User: The target is a DUF1488 domain-containing protein from Paraburkholderia, and the binder is a nanobody. How does the starting design sit on it?

Target sequence: MLINFPSGPAFWTTNRTIAFAAFVDGVEVICELSLEAIEEHFGASRSRRDSMIAAFDRHRSRIEAVAQRVIPQRLAAGRCPLFSRDFY

Starting nanobody: QVQLQESGGGLVQAGGSLRLSCAASGTNFSFPIMGWYRQAPGKQREWVAGILNSGDTEYADFVKGRFTISRDNAKNTVFLQMNSLKPEDTAVYYCNRVGATDDDPDTPWGKGTQVTVSS

Backbone model:
């Protein structure tokens, strides 16, 4: 399973997540990181959209490394959710 | 391979509005994340706005509050409503998926649509 992460925008979603793209064996999938995880591990307030996006951008490489570990076990229907527990 | 065709550009005075369309055709395709990009002469192509298949959107800071991206998944069409246009918005506008390369074999860049904003 080959996983890579294009550069590109992060999206604050109506699911209370930050969404970003990954490619799994050349197929685009959506990773969704909970706002709770960002708040707990990256020091951002989930009431402030700009704060959440900035925190995601500052820690993107670590978030992507976690996503790379989790995708093989959790990817379903083109989506991979990430939670606070994935960062311990 | 997917063909992307941009339309809706033109010449407009500063403060004016334009609505761009991007039609996708070709073999079966569905992209979770679509975007609009622009390129002014002598500059690199830059991301303008993006939209998930869920309808969630994001915008570059330089267009925030002035542009609105939308999509019609049933028609494989993406739109960009551009309001309060400024001369610095003058560029060729393109649509494509996230991660498309300059010579992308799956989603080649279209010809784009020229937007010219006069002062």
């Amino acid at each position: 399973m080959l996983i890579n992460f294009p550069s590109g925008p992060a999206f604050w979603t109506t699911n209370r997540t930050i969404a970003f793209a990954a490619f799994v064996d050349g197929v685009e999938v959506i990773c969704e990181l909970s706002l709770e995880a960002i708040e707990e591990h990256f020091g951002a307030s989930r009431s402030r959209r700009d704060s959440m996006i900035a925190a995601f951008d500052r820690h993107r490489s670590r978030i992507e490394a976690v996503a790379q570990r989790v995708i093989p076990q959790r990817l379903a229907a083109g989506r991979c959710p990430l939670f606070s527990r994935d960062f311990y | 391979q997917v063909q992307l065709q941009e339309s809706g550009g033109g010449l407009v005075q500063a403060g004016g509005s334009l609505r761009l369309s991007c039609a996708a055709s070709g073999t079966n395709f569905s992209f979770p994340i679509m975007g609009w990009y622009r390129q002014a002469p002598g500059k690199q192509r830059e991301w303008v706005a993006g939209i998930l298949n869920s309808g969630d959107t994001e915008y570059a800071d330089f267009v925030k509050g002035r542009f609105t991206i939308s999509r019609d998944n049933a028609k494989n069409t993406v739109f960009l409503q551009m309001n309060s246009l400024k001369p610095e918005d003058t560029a060729v506008y393109y649509c494509n998926r996230v991660g498309a390369t300059d010579d992308d074999p799956d989603t080649p860049w279209g010809k784009g649509t020229q937007v010219t904003v006069s002062s």

Model: None of these binders has been made or assayed, so all structures and binding effects are predictions. Numbering is sequential along each chain, with no antibody scheme.

The nanobody lies against the target's strands and neighboring loops. In CDR1, Pro32 and Ile33 rest on target Glu28 and Ile30, with Ile33 also reaching Phe11 and Ala21. Framework Trp47 covers target Pro9. In CDR2, Leu52 and Glu58 lean on target Phe11, while Asp56 meets Thr13 and hydrogen-bonds to the Thr14 backbone. Glu58 also hydrogen-bonds to the target's Trp12 backbone and forms a salt bridge with its Arg49, which lies near the binder's like-charged Lys64.

User: What does Ser54Gly/Asp56Gln do in the first round?

Model: Predicted affinity decreases sharply, and the starting design remains the parent sequence. The variant has no reliable placement on the target. Ser54 has no stable contact to lose, but glycine may loosen CDR2, and the longer, neutral glutamine may miss Asp56's hydrogen bond to target Thr14.

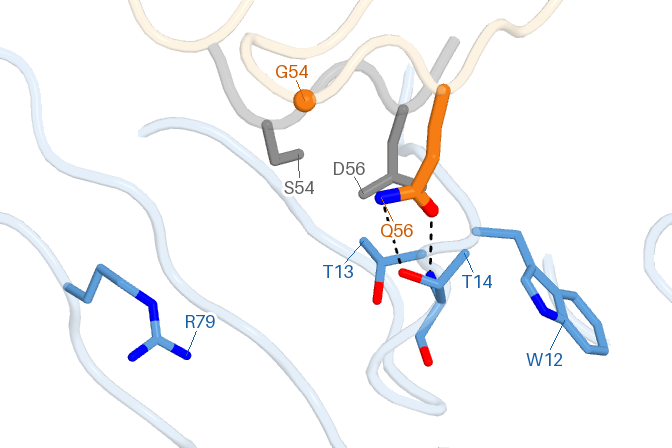
Ser54Gly/Asp56Gln near target Trp12, Thr13 and Thr14, with old side chains gray, new ones orange and target residues blue. Here and below, any dashes link polar atoms that lie close in one sampled model; the description keeps to bonds found in a majority of the models.

User: What about Phe31Leu/Leu52Ile/Glu58Leu?

Model: The trio is predicted to be very harmful and is dropped, with no dependable pose emerging. Phe31 only grazes target Glu28 in the parent. Isoleucine branches earlier than Leu52 and may fit target Phe11 differently, while leucine cannot make Glu58's polar contacts. Any of these could matter.

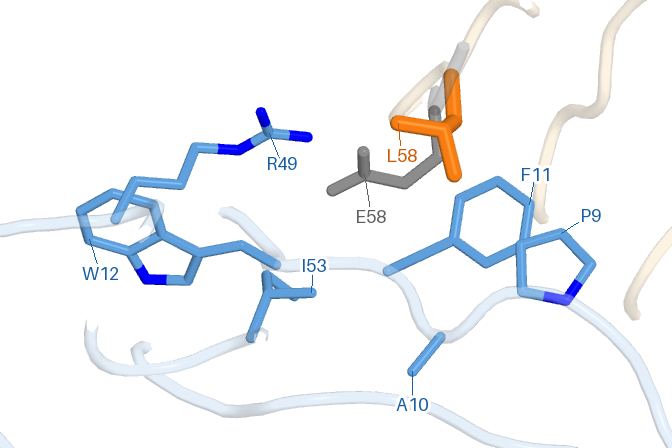
Glu58Leu beside target Phe11, Trp12 and Arg49.

User: And Pro32Ser/Asp104Ser?

Model: Predicted affinity decreases, so the parent sequence stays. Ser32 keeps the contact with target Ile30 but trades proline's packing against Glu28 for hydrogen bonds. These may not repay the loss of a rigid, nonpolar ring. Position 104, in CDR3, has no lasting target contact either way.

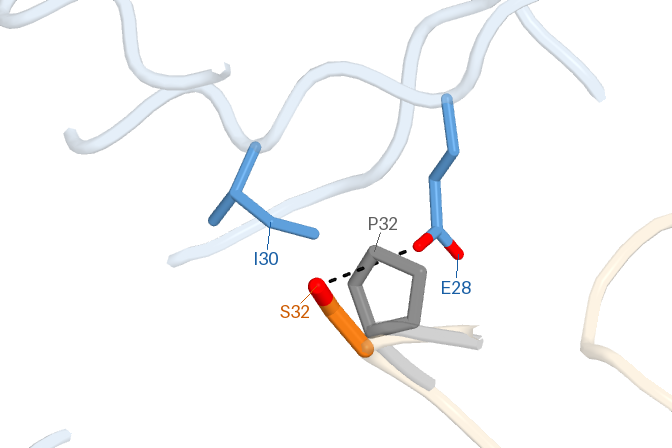
Pro32Ser beside target Glu28 and Ile30.

User: How does Ile51Tyr/Thr57Trp fare?

Model: It is predicted to be strongly harmful and is discarded. Both original CDR2 residues skim target Phe11, and Thr57 also skims Arg49. The variant finds no convincing pose, perhaps because two large aromatics distort this part of the nanobody.

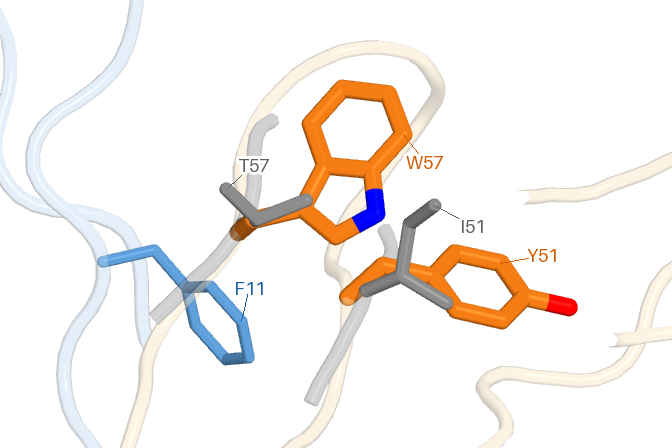
Ile51Tyr/Thr57Trp near target Phe11, with the variant laid onto the parent's pose.

User: What happens with Ser54Asn/Arg97Tyr?

Model: Predicted affinity increases, making this the new parent sequence. In CDR3, Tyr97 lies against target Phe23, which arginine only brushed, and Asn54 comes lightly into contact with target Thr14 and Asn15. Elsewhere, Asp56 gains packing and another hydrogen bond with Thr14, and the Ile33 backbone bonds to target Glu28. Aromatic packing and a better seated CDR2 could both contribute.

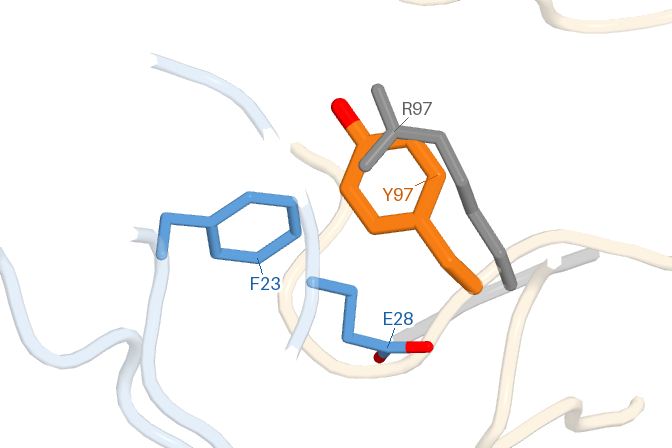
Arg97Tyr beside target Phe23 and Glu28.

User: What is the effect of Thr57Val/Glu58Ala?

Model: There is a large decrease in predicted affinity, and the pair is set aside. Val57 grazes target Phe11 as threonine did. Ala58 still rests on that ring but gives up the Trp12 hydrogen bond and the Arg49 salt bridge, a plausible cost in this parent.

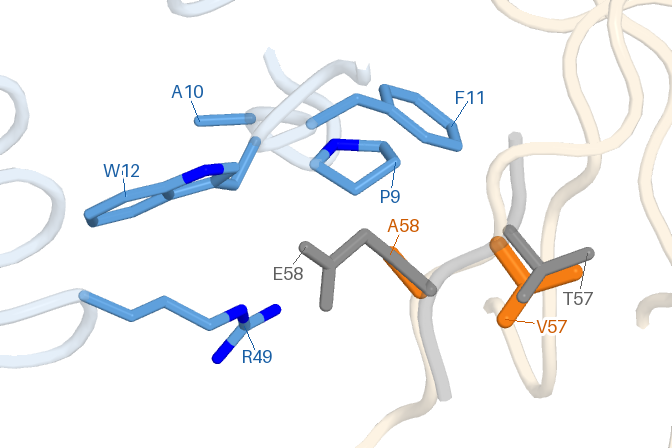
Thr57Val/Glu58Ala near target Phe11, Trp12 and Arg49.

User: And if the pair is Phe29Tyr/Glu58Ala?

Model: That is predicted to be harmful, and the parent sequence holds. In CDR1, where Phe29 had no consistent contact, tyrosine meets target Val27 and hydrogen-bonds to the Glu28 backbone. Ala58 again lacks glutamate's polar contacts, which may outweigh that gain here.

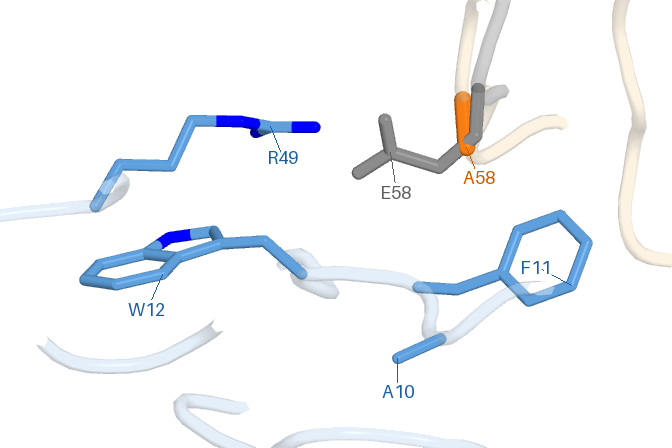
Glu58Ala beside target Phe11, Trp12 and Arg49.

User: How about Leu52Met/Val98Phe?

Model: Predicted affinity decreases steeply, so neither mutation is kept. In the parent, Leu52 sits against target Phe11 and CDR3's Val98 against Pro9. The variant has no trustworthy pose. Flexible methionine or bulky phenylalanine may spoil a fit that compact, branched side chains provide.

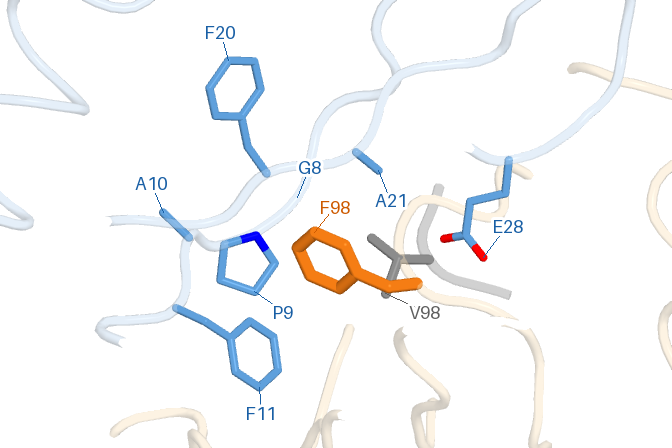
Val98Phe near target Pro9, Phe11 and Ala21.

User: What comes of Asn53Ile/Thr57Val/Glu58Ala?

Model: The set is predicted to be harmful and is not adopted. Ile53, in CDR2, loses asparagine's faint contact with target Ile30, Val57 still skims Phe11, and Ala58 forfeits the bonds to Trp12 and Arg49. The drop is smaller than for Thr57Val/Glu58Ala alone, suggesting that Ile53 helps, though its contacts do not show how.

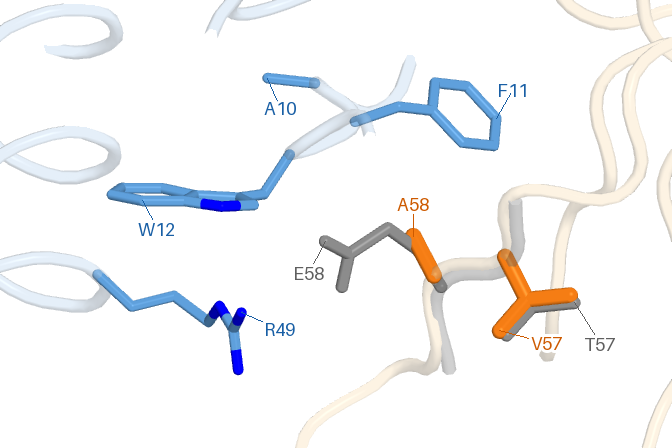
Thr57Val/Glu58Ala beside target Ala10, Phe11, Trp12 and Arg49.

User: What does Phe29Tyr/Tyr97Arg do?

Model: This pair is predicted to be helpful and becomes the parent sequence. Tyr29 hydrogen-bonds to target Glu28, using a hydroxyl that phenylalanine lacks. The restored Arg97 lies along target Phe23 and Glu28 and forms a salt bridge with the latter. Arginine's long chain and charged tip appear to suit an aromatic ring beside an acid, though the mutations' shares cannot be separated.

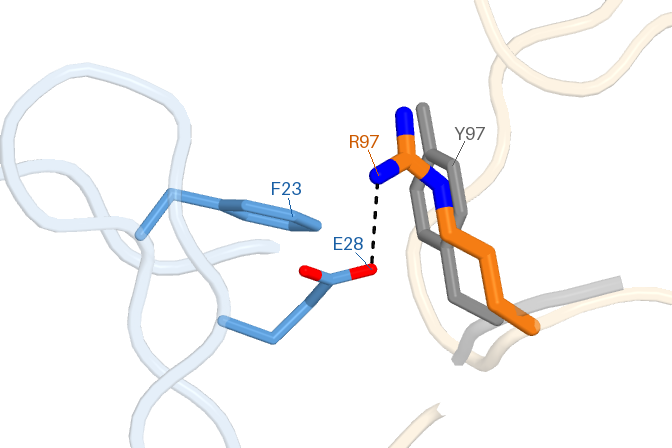
Tyr97Arg beside target Phe23 and Glu28.

User: And Asn54Ser/Glu58Gln?

Model: A large decrease in affinity is predicted, leaving the parent sequence in place. Gln58 stays on target Phe11 but exchanges the Trp12 and Arg49 interactions for a hydrogen bond to the Ala10 backbone. Ser54 loses touch with target Thr14 and Asn15, and Asp56 loses the Thr14 contacts it gained when Asn54 arrived. That pattern suggests Asn54 helps position Asp56.

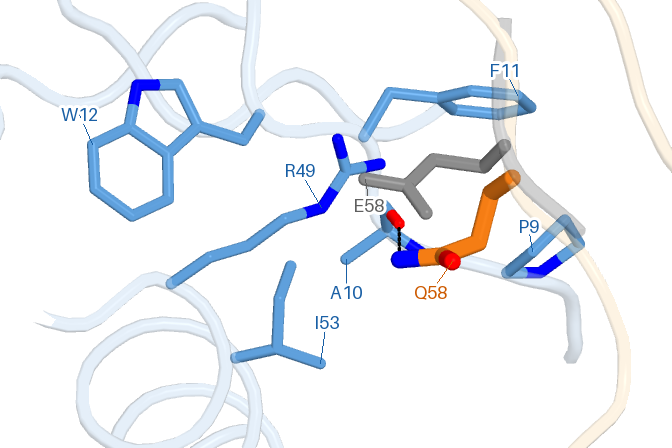
Glu58Gln near target Ala10, Phe11, Trp12 and Arg49.

User: How does Phe31Leu/Pro32Gly turn out?

Model: It is predicted to be very harmful and is not retained. Leu31 brushes target Glu28 much as phenylalanine did, but Gly32 hardly reaches Glu28 and Ile30, where proline sat firmly. Losing the ring probably removes both packing surface and stiffness from CDR1.

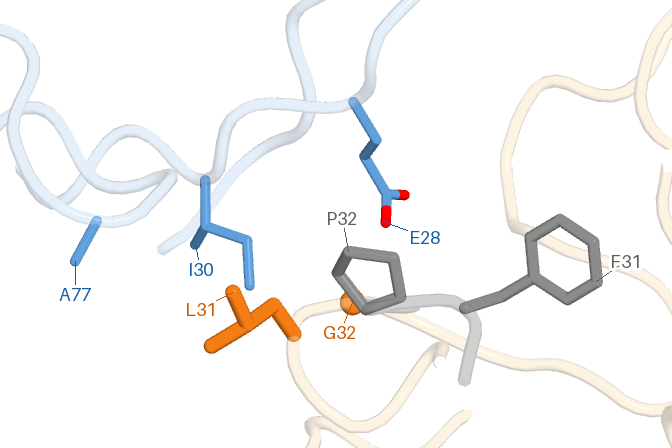
Phe31Leu/Pro32Gly near target Glu28 and Ile30.

User: What about Leu52Trp/Asn54His?

Model: Predicted affinity decreases greatly, and the parent sequence is unchanged. No credible pose emerges. Tryptophan may be too large for Leu52's place against target Phe11, and histidine may disturb the spot where Asn54 approaches Thr14 and Asn15.

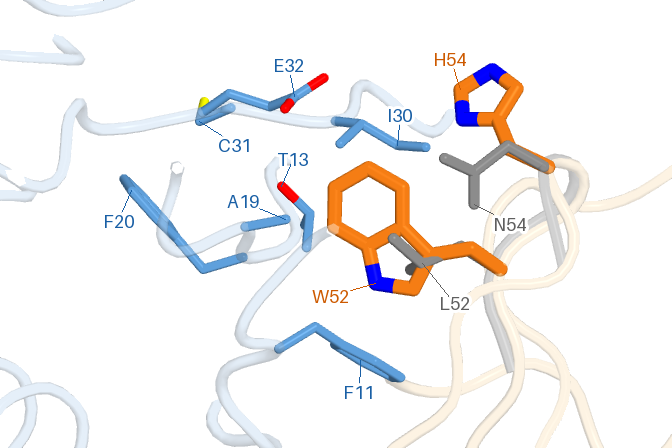
Leu52Trp/Asn54His near target Phe11, Thr13 and Ile30, with the variant laid onto the parent's pose.

User: What does Phe31Val/Gly99Met bring?

Model: It brings a large decrease in predicted affinity and is dropped. Val31 still grazes target Glu28, while Met99 in CDR3 adds a faint touch of target Ser7 to glycine's light contacts with Pro6 and Phe23. These small differences do not explain the result. The nanobody's loops may need Phe31 or Gly99 to hold their shape.

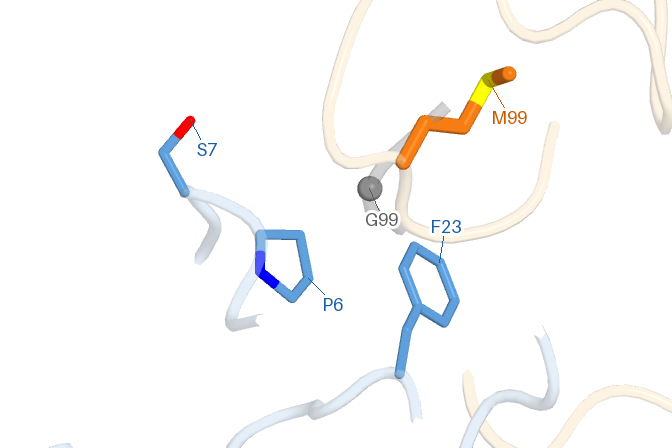
Gly99Met near target Pro6, Ser7 and Phe23.

User: What does Asn53Ile/Thr57Val/Glu58Ala do on the current parent sequence?

Model: Here predicted affinity increases, and the variant becomes the parent sequence. Ile53 lightly touches target Ile30, Val57 skims Phe11 and Trp12, and Ala58 rests on Phe11 without glutamate's polar bonds. The contacts do not account for the reversal. The same mutations were predicted to be harmful alongside Phe29 and Tyr97, so their value seems to depend on having Tyr29, Arg97 or both.

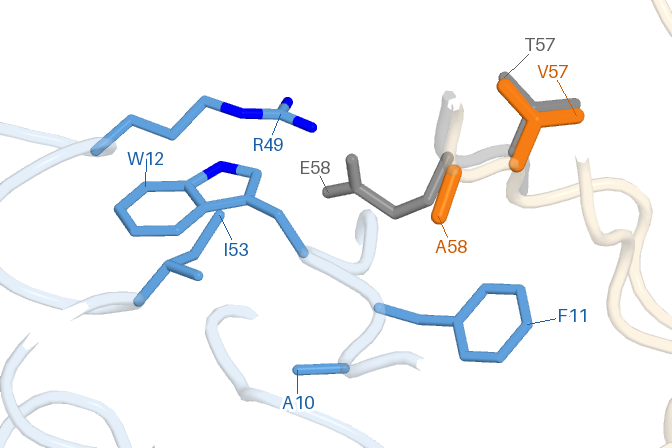
Thr57Val/Glu58Ala near target Phe11, Trp12 and Arg49.

User: How does Phe31Leu/Ile53Phe/Arg97His fare?

Model: The combination is predicted to be strongly harmful and is discarded, with no reliable pose. Histidine is shorter than Arg97 and mostly neutral, so it may fail to span target Phe23 and Glu28. Phe31 and Ile53 only brush target Glu28 and Ile30, respectively, but changing their size could also contribute.

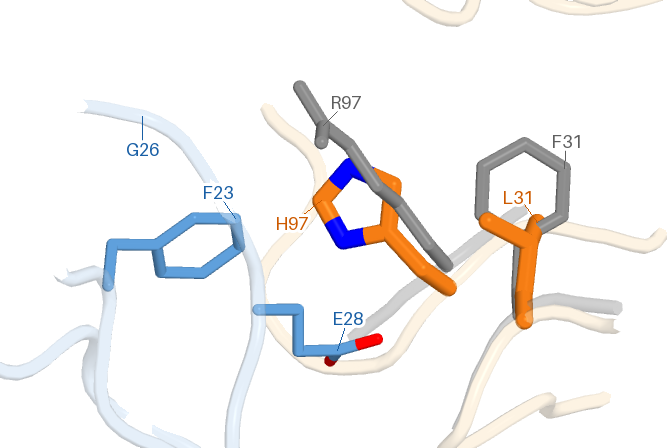
Phe31Leu/Arg97His near target Phe23, Gly26 and Glu28.

User: And Tyr29Phe/Asp56Tyr?

Model: Predicted affinity decreases sharply, so the parent sequence stands. The variant cannot be placed with confidence. Tyr29 only skims target Val27 and Glu28 in this parent, whereas Asp56 nestles against Thr13 and Thr14 and hydrogen-bonds to the latter. A bulky ring at 56 therefore seems the likelier problem.

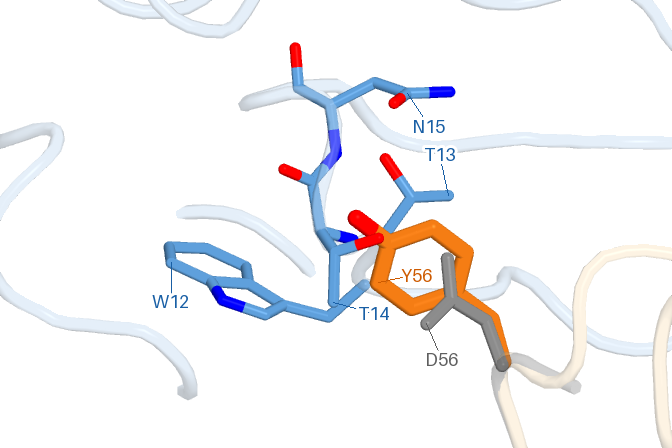
Asp56Tyr near target Thr13, Thr14 and Asn15, with the variant laid onto the parent's pose.

User: What happens with Gly50Asp/Asp56Glu?

Model: These mutations are predicted to be very harmful and are not kept. Again there is no dependable pose. Glutamate preserves Asp56's charge, but its extra length may misalign the hydrogen bonds to target Thr14. Aspartate at 50 would also put a charge where glycine lies close to the target's nonpolar Phe11.

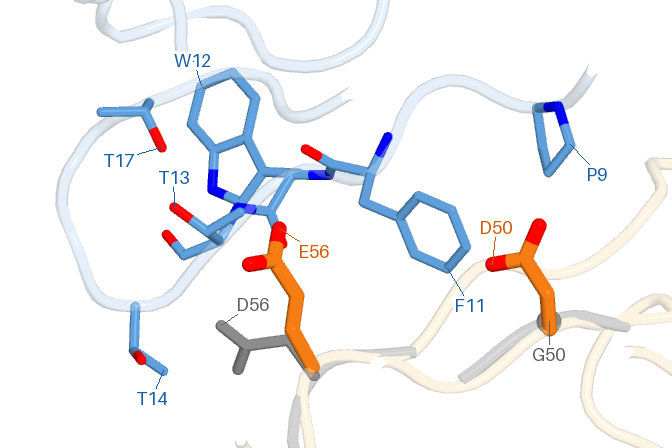
Gly50Asp/Asp56Glu near target Phe11, Thr13 and Thr14, with the variant laid onto the parent's pose.

User: Which design is best overall?

Model: The one from round fifteen, which differs from the start by Phe29Tyr/Asn53Ile/Ser54Asn/Thr57Val/Glu58Ala. Its predicted affinity is far higher than the starting design's, and its interface is modelled with confidence.

Final nanobody: QVQLQESGGGLVQAGGSLRLSCAASGTNYSFPIMGWYRQAPGKQREWVAGILINGDVAYADFVKGRFTISRDNAKNTVFLQMNSLKPEDTAVYYCNRVGATDDDPDTPWGKGTQVTVSS

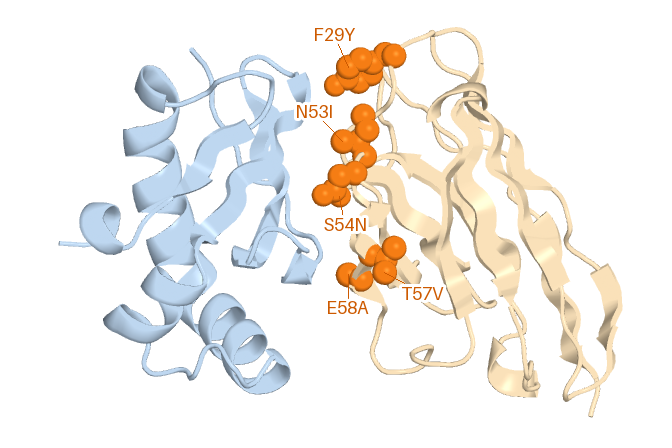
The whole final complex, with the target pale blue, the binder pale orange and side chains that differ from the start as orange spheres.

User: So what does this target want from a binder?

Model: The predictions favor close nonpolar packing with well-placed polar contacts beside it. Binder Ile33, Leu52 and Ala58 gather around target Phe11, Trp47 and Val98 cover Pro9, and Pro32 and Ile33 cover Ile30. Target Thr13 and Thr14 appear to suit a short hydrogen-bond acceptor, Asp56, probably supported by Asn54. Target Phe23 and Glu28 suit the long, positive Arg97, with Tyr29 nearby. Glu58's salt bridge to target Arg49 is dispensable in that setting, when Ala58 comes with Ile53 and Val57.

Every mutation came in company, so individual lessons are inferences. Still, the predictions argue against lengthening Asp56, removing Pro32's ring, replacing Leu52 or Phe31, and crowding the Phe11 and Pro9 surface with bulk or charge. They also favor judging mutations in context, since the same set can lower predicted affinity in one parent sequence and raise it in another.